The target is a DUF4649 domain-containing protein from Lactobacillaceae.

Target sequence: MLEINYQANGEKRTISFKSPADFVADEQLEVPSLQDYYRVIAVKVAGSQDVNFKGTTIGDLYNYFLN

Starting minibinder sequence: SMLMNRISEQVAALDKIEDVEEKYKAGIMYMDFFDKNLIEAKKSPSKEAKEIIAFIEKNMAEVGPEINKLKIILRKRQFAARAAQ

Predicted complex (target, then binder):
């Protein structure tokens, strides 16, 4: 379970994916759930393990999990 | 206002960037700046805050689609590079 806390359009929001692979697949859709410029506040795997990645945005998180 | 002038300068600067990757990265930075200031402006009910909100939203609506276009180009380059391996 991947949980992403993010900021969009002046609001803080949360979205969950079954896995990092599902997040990557969603970002590759023609109309993804998350825009690249949304600021990532926190990312957790398995409900509790924080993910540290280089960058600050959904686009950066995508690149982290893609590589 | 000083904020509105800065946002206008950022959009003008973005328009001058020709390199796709540089333009994408700058666009991401400017959208983050716009969103942070949108949060702050939404805390106030004043007429001045409402004008700032409208201005920011207008500029985000202009820049956001450009970032998406740049993303598509960069991802096509990524796929092309992988296919050449």
């Amino acid at each position: 379970m991947l949980e992403i806390n993010y900021q969009a359009n002046g609001e803080k929001r949360t979205i969950s994916f079954k896995s990092p692979a599902d997040f990557v697949a969603d970002e590759q859709l023609e109309v993804p759930s998350l825009q690249d410029y949304y600021r990532v506040i926190a990312v957790k795997v398995a409900g509790s393990q924080d993910v540290n990645f280089k960058g600050t945005t959904i686009g950066d998180l995508y690149n982290y999990f893609l590589n | 206002s000083m904020l509105m002038n800065r946002i206008s300068e950022q959009v003008a600067a973005l328009d001058k960037i020709e390199d796709v990757e540089e333009k994408y990265k700058a666009g991401i930075m400017y959208m983050d700046f716009f969103d942070k200031n949108l949060i702050e402006a939404k805390k106030s009910p004043s007429k001045e805050a409402k004008e700032i909100i409208a201005f920011i939203e207008k500029n985000m609506a202009e820049v956001g689609p450009e970032i998406n276009k740049l993303k598509i180009i960069l991802r096509k380059r990524q796929f092309a590079a992988r296919a050449a391996q």

All structures and binding outcomes here come from computed models of the complex, not from measurements.

## Design 1: Asp35→Gly + Lys42→Glu + Met60→Ile

Asp35, in the binder's second helix, rests against target Gln7 and hydrogen-bonds to it and to the backbone of target Asn9 and Gly10. Binder Lys42 (helix 2) and Met60 (helix 3) only graze target Asn9.

The combination is predicted to be harmful, so the starting sequence remains the working design. The mutant cannot be placed reliably on the target. Losing the Asp35 hydrogen bonds is a plausible cause, but any of the three mutations could contribute.

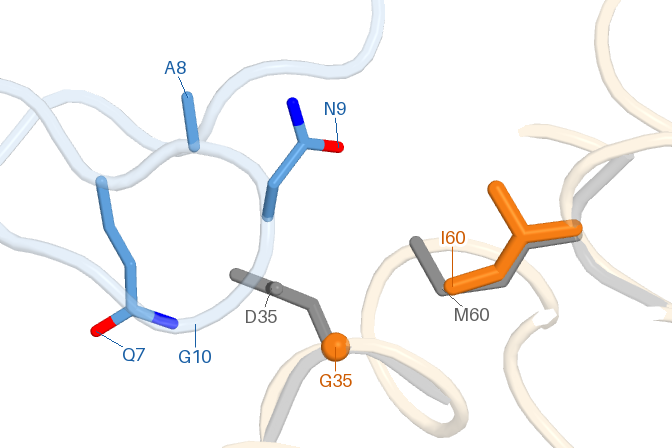
Asp35→Gly and Met60→Ile are laid onto the earlier pose near target Gln7 to Gly10, with old side chains in gray, new ones in orange and target residues in blue. These views use one predicted model apiece and draw its polar contacts as dashes; the discussion ignores those that don't recur across predictions.

## Design 2: Asp35→Gly

Binder Asp35, the hydrogen-bonding partner of target Gln7, Asn9 and Gly10, now changes alone.

Predicted affinity decreases, and Asp35 stays. No dependable model of the complex emerges, but this mutation is enough to hurt by itself. A carboxylate is well suited to accepting hydrogen bonds from a loop's backbone NH groups, so glycine probably removes an anchor.

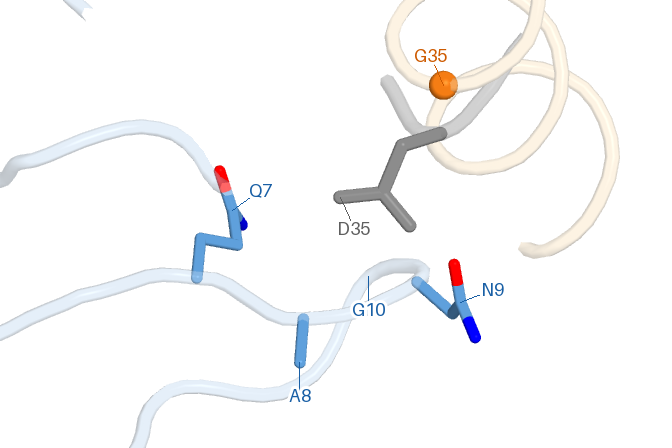
Asp35→Gly is shown beside target Gln7, Ala8, Asn9 and Gly10.

## Design 3: Ile39→Ser + Lys42→Asn + Lys71→Tyr

On binder helix 2, Ile39 lies against target Gln7 and Gly10, and Lys42 brushes target Asn9. On helix 3, Lys71 leans on target Asp36.

This design scores below the working design and is dropped. Its binding geometry is too uncertain to reveal new contacts or to show which mutation is responsible.

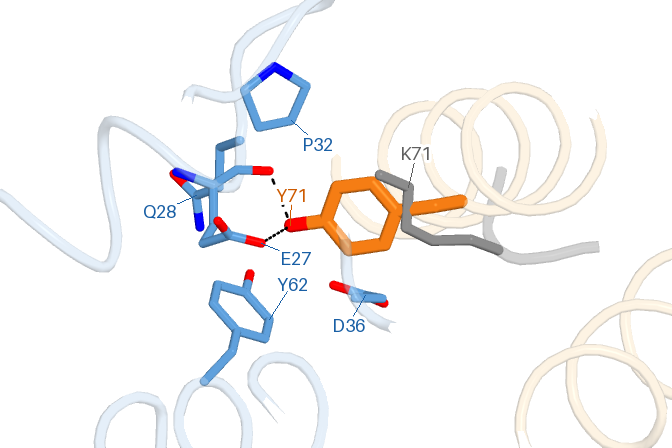
Lys71→Tyr is shown with target Glu27, Gln28, Pro32, Asp36 and Tyr62.

## Design 4: Ile39→Met

Binder Ile39, which touches target Gln7 and Gly10, gives way to a longer, unbranched side chain.

The mutant is predicted to bind more tightly and becomes the working design. Met39 keeps those contacts and also reaches target Glu11 and Lys12. The added reach may help, but so may simply removing isoleucine, whose branch at the beta carbon makes it less adaptable within a helix.

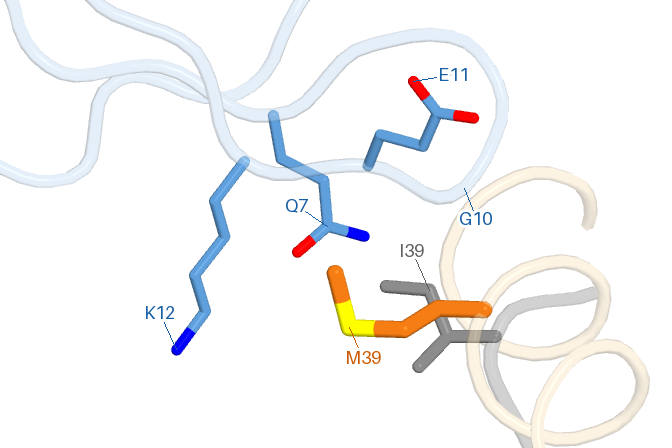
Ile39→Met appears next to target Gln7, Gly10, Glu11 and Lys12.

## Design 5: Lys71→Tyr

An aromatic ring replaces binder Lys71, which sits against target Asp36.

The mutation is expected to hurt and is not kept. The model gives no trustworthy placement for this mutant. A flexible, positively charged lysine probably suits the acidic Asp36 better than a bulky, neutral tyrosine does.

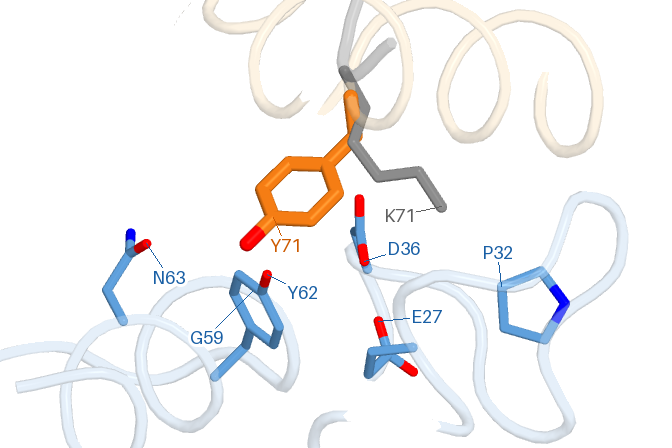
Lys71→Tyr is drawn among target residues including Glu27, Pro32, Asp36 and Tyr62.

## Design 6: Phe34→Tyr + Met39→Ala + Glu66→Val

Binder Met39 touches target Gln7, Gly10, Glu11 and Lys12. Binder Phe34 (helix 2) and Glu66 (helix 3) make no consistent contact with the target.

Predicted affinity increases, and all three mutations enter the working design. Ala39 touches only target Gly10, while Tyr34 and Val66 stay out of the interface. Elsewhere, binder Ile67 meets target Tyr37, and binder Ile28 loses contact with target Asp36. No single mutation can take the credit, but methionine's long reach appears dispensable in this combination.

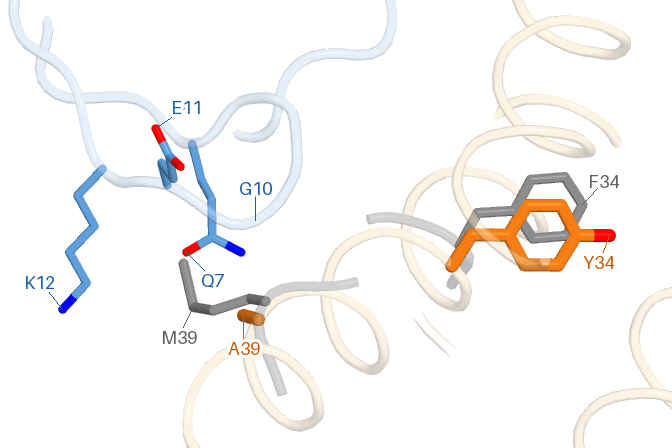
Met39→Ala and Phe34→Tyr are shown with target Gln7, Gly10, Glu11 and Lys12.

## Design 7: Asp35→Leu + Asn68→Trp + Lys71→His

Binder Asp35 hydrogen-bonds to target Gln7 and the Asn9–Gly10 loop. On binder helix 3, Asn68 lightly touches target Gln35, and Lys71 contacts target Asp36.

The design scores far below the working design and is discarded, with no reliable bound arrangement. Leucine resembles aspartate in shape, but its side chain cannot form hydrogen bonds. That may explain part of the loss, although the new rings at 68 and 71 could also contribute.

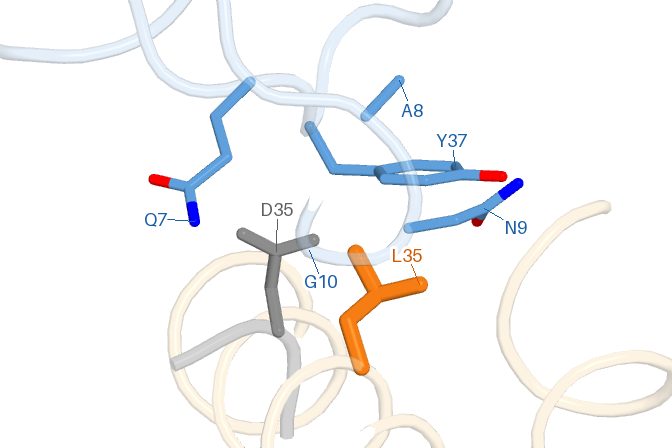
Asp35→Leu is shown near target Gln7 to Gly10 and Tyr37.

## Design 8: Leu38→Gln

Leu38, on binder helix 2, covers target Asn9 and Gly10. Glutamine is similar in size but polar.

The mutation is predicted to be very harmful, so leucine stays. Gln38 touches target Asn9 but not Gly10. Binder Asp35 no longer nestles against target Gln7, and binder Lys36 comes close to the like-charged target Arg39, among other shifts. Leucine's nonpolar surface probably seats the helix on this loop in a way that an amide cannot.

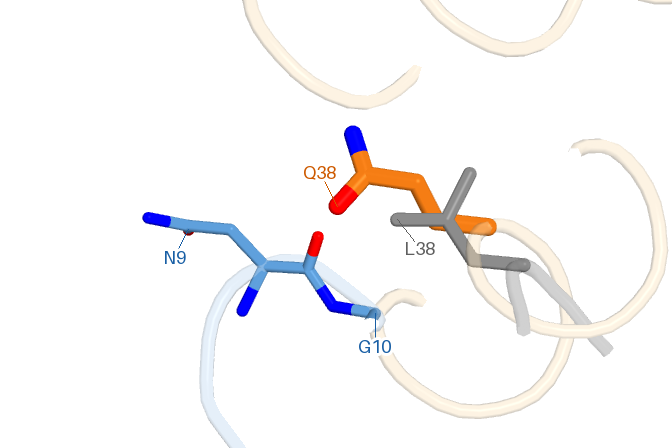
Leu38→Gln appears beside target Asn9 and Gly10.

## Design 9: Ile28→Gln + Lys42→Arg + Arg82→Lys

Binder Ile28, in helix 2, lies against target Tyr37. In the working design, binder Lys42 now hydrogen-bonds to the backbone of target Asn9 and forms a salt bridge with target Glu11. Binder Arg82, late in helix 3, hydrogen-bonds to target Asn67.

This mutant is predicted to bind more weakly and is set aside. Binder Gln28 adds a hydrogen bond to the Tyr37 backbone, Arg42 keeps lysine's interactions, and Lys82 lets go of the target. Binder Lys71 gains a salt bridge with target Asp36, but binder Ile67 leaves target Tyr37 and binder Lys36 nears target Arg39. The lost contacts and charge repulsion may outweigh the new polar bonds, though the three mutations cannot be judged separately.

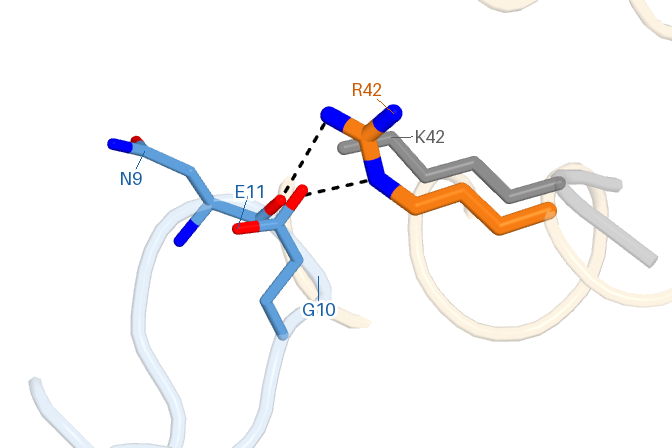
Lys42→Arg is drawn with target Asn9, Gly10 and Glu11.

## Design 10: Leu38→Ala

The binder leucine lying over target Asn9 and Gly10 is trimmed to a methyl group.

Predicted affinity decreases sharply, and the mutation is rejected. Ala38 has no lasting contact with the target, and binder Asp35 loses its hydrogen bonds to target Gln7 and Gly10. Binder Lys36 again approaches target Arg39. Together with the glutamine result, this suggests that Leu38 supplies nonpolar bulk that helps hold Asp35 in position.

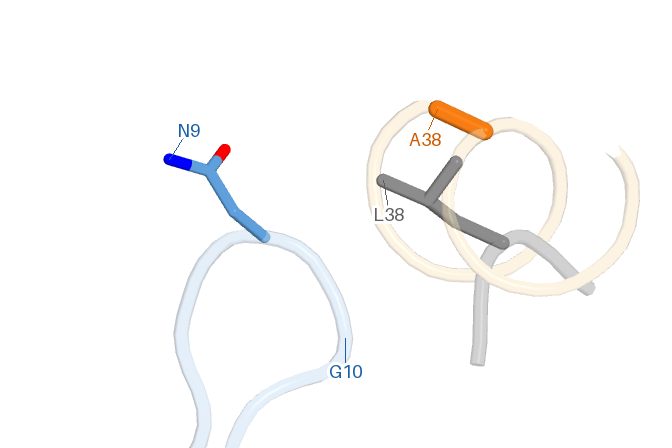
Leu38→Ala is shown next to target Asn9 and Gly10.

## Design 11: Arg75→Val

Arg75, on binder helix 3, forms salt bridges with target Glu27 and Asp36, hydrogen-bonds to the Glu27 backbone and rests on target Tyr62.

The change is expected to hurt, so arginine is retained. Val75 touches only target Gln28, and contacts along binder helix 2 also shift. A short, nonpolar side chain can neither reach nor balance the acidic patch, which likely explains the loss.

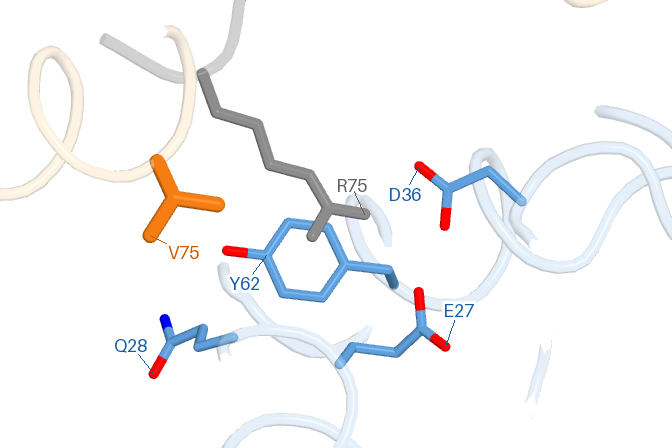
Arg75→Val is shown among target Glu27, Gln28, Asp36 and Tyr62.

## Design 12: Ala39→Ile

Binder Ala39, in contact with target Gly10, reverts to the starting residue.

The reversion scores below the working design, and alanine stays. Ile39 touches target Gln7 as well as Gly10, while binder Lys36 moves near target Arg39. Both methionine and alanine have now outscored isoleucine here, which points to a preference for unbranched, helix-friendly residues more than for any particular size.

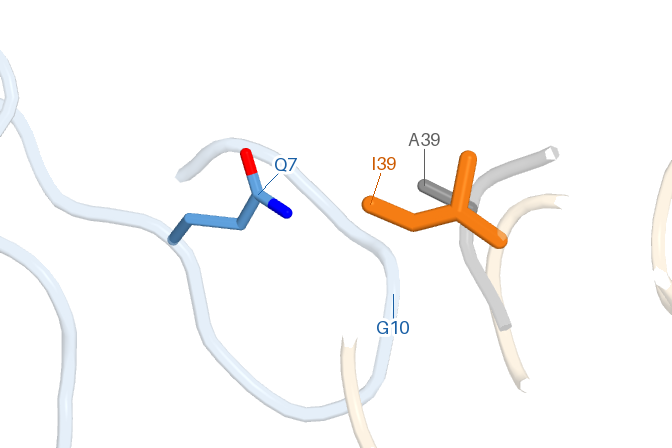
Ala39→Ile appears with target Gln7 and Gly10.

## Design 13: Lys42→His

Histidine replaces binder Lys42, which bonds to the backbone of target Asn9 and pairs with target Glu11.

The mutant is predicted to bind much more weakly and is not carried forward. Its position on the target is unresolved. Histidine is shorter than lysine and mostly uncharged at neutral pH, so it probably cannot maintain those interactions.

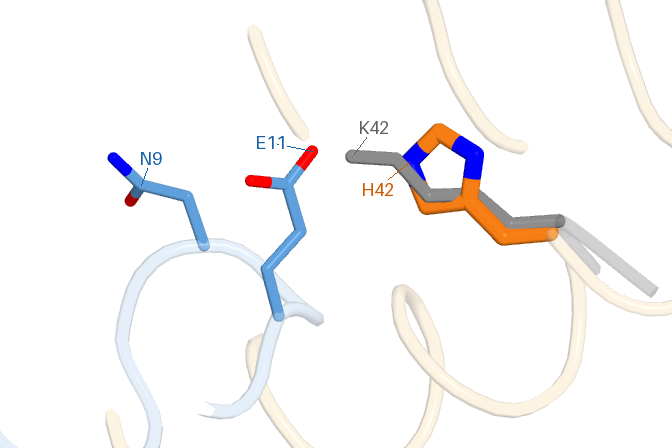
Lys42→His is drawn beside target Asn9 and Glu11.

## Design 14: Asp35→Ala + Lys71→Gln + Gln78→Ile

Binder Asp35 holds target Gln7 and the Asn9–Gly10 loop. On binder helix 3, Lys71 lies against target Asp36, and Gln78 hydrogen-bonds to target Asn63.

Together these mutations are predicted to be very harmful, and the working design stands. The modelled complex is too uncertain to interpret. The result fits the earlier losses on replacing Asp35 or Lys71, but it does not isolate any one mutation.

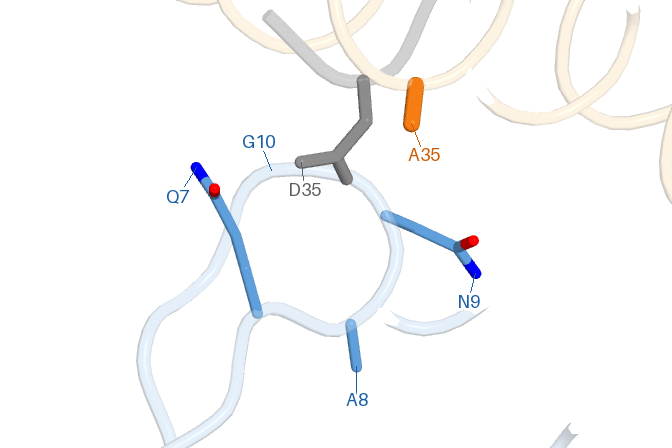
Asp35→Ala is shown with target Gln7, Ala8, Asn9 and Gly10.

## Design 15: Pro65→Lys

Pro65 sits within binder helix 3 and has no persistent contact with the target.

Predicted affinity increases greatly, and Lys65 joins the working design. The lysine does not engage the target either, so contacts do not explain the gain. Proline lacks the backbone NH needed for helical hydrogen bonding, and replacing it may steady the helix that presents Lys71, Arg75 and Gln78.

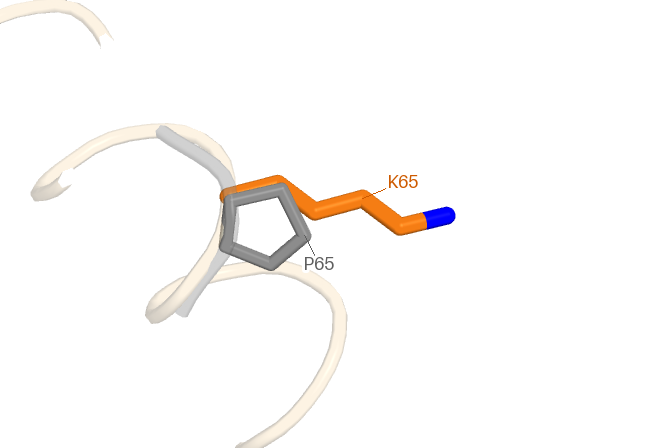
Pro65→Lys is shown with no target residue close enough to be drawn.

## Design 16: Gln78→Ile

Binder Gln78, which hydrogen-bonds to Asn63 on a target helix, now changes alone.

The design scores far below the working design, so glutamine stays. Ile78 makes no stable contact with the target, and a salt bridge gained between binder Asp32 and target Arg39 does not compensate. The position seems to need a polar side chain long enough to reach Asn63.

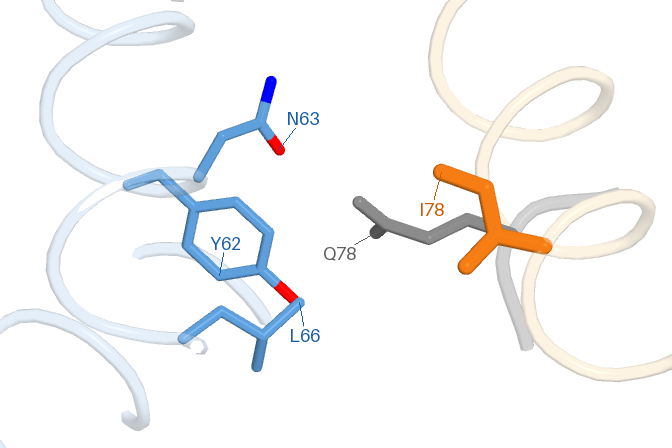
Gln78→Ile appears near target Tyr62, Asn63 and Leu66.

## The resulting binder

The best overall is design 15, which scores far above the start and has a confidently predicted interface. It carries Phe34→Tyr + Ile39→Ala + Pro65→Lys + Glu66→Val.

Final sequence: SMLMNRISEQVAALDKIEDVEEKYKAGIMYMDFYDKNLAEAKKSPSKEAKEIIAFIEKNMAEVGKVINKLKIILRKRQFAARAAQ

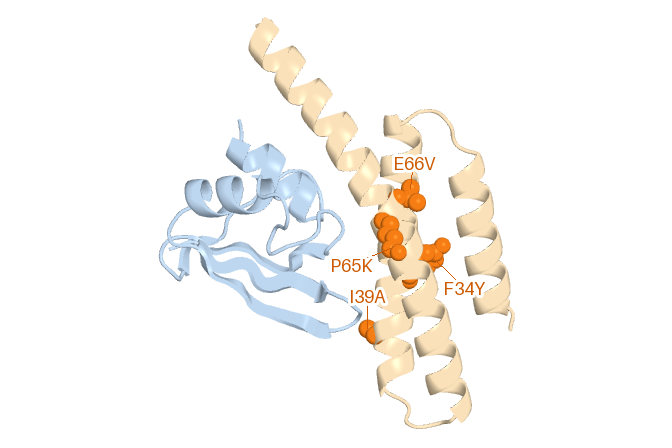
The whole final complex is shown with the target in pale blue, the binder in pale orange and side chains that differ from the start as orange spheres.

## What this target wants from a binder

The predictions favor a helix that grips the target from Gln7 to Glu11. Binder Asp35 provides a short hydrogen-bond acceptor, Leu38 lays nonpolar bulk over the loop, and Lys42 extends a positive charge to target Glu11. At binder position 39, alanine or methionine is preferred to isoleucine.

On helix 3, the models favor long, basic side chains facing the acidic patch: binder Lys71 against target Asp36, and binder Arg75 bridging target Glu27 and Asp36. They also favor the amide of binder Gln78 for bonding to target Asn63. In the final model, binder Ile28, Met31 and Ile67 form a nonpolar surface for target Tyr37, while binder Tyr24 and Asn68 hydrogen-bond to target Asp36 and Gln35, respectively. None of these last five binder residues is tested alone.

The predictions argue against stripping hydrogen-bonding groups from binder positions 35 and 78, removing the charge at 42, 71 or 75, or making 38 small or polar. Binder Lys36 approaches target Arg39 in several lower-scoring designs, so that pairing may be worth avoiding too. Away from the interface, they favor lysine over proline at binder position 65, probably because an uninterrupted helix presents its binding residues better.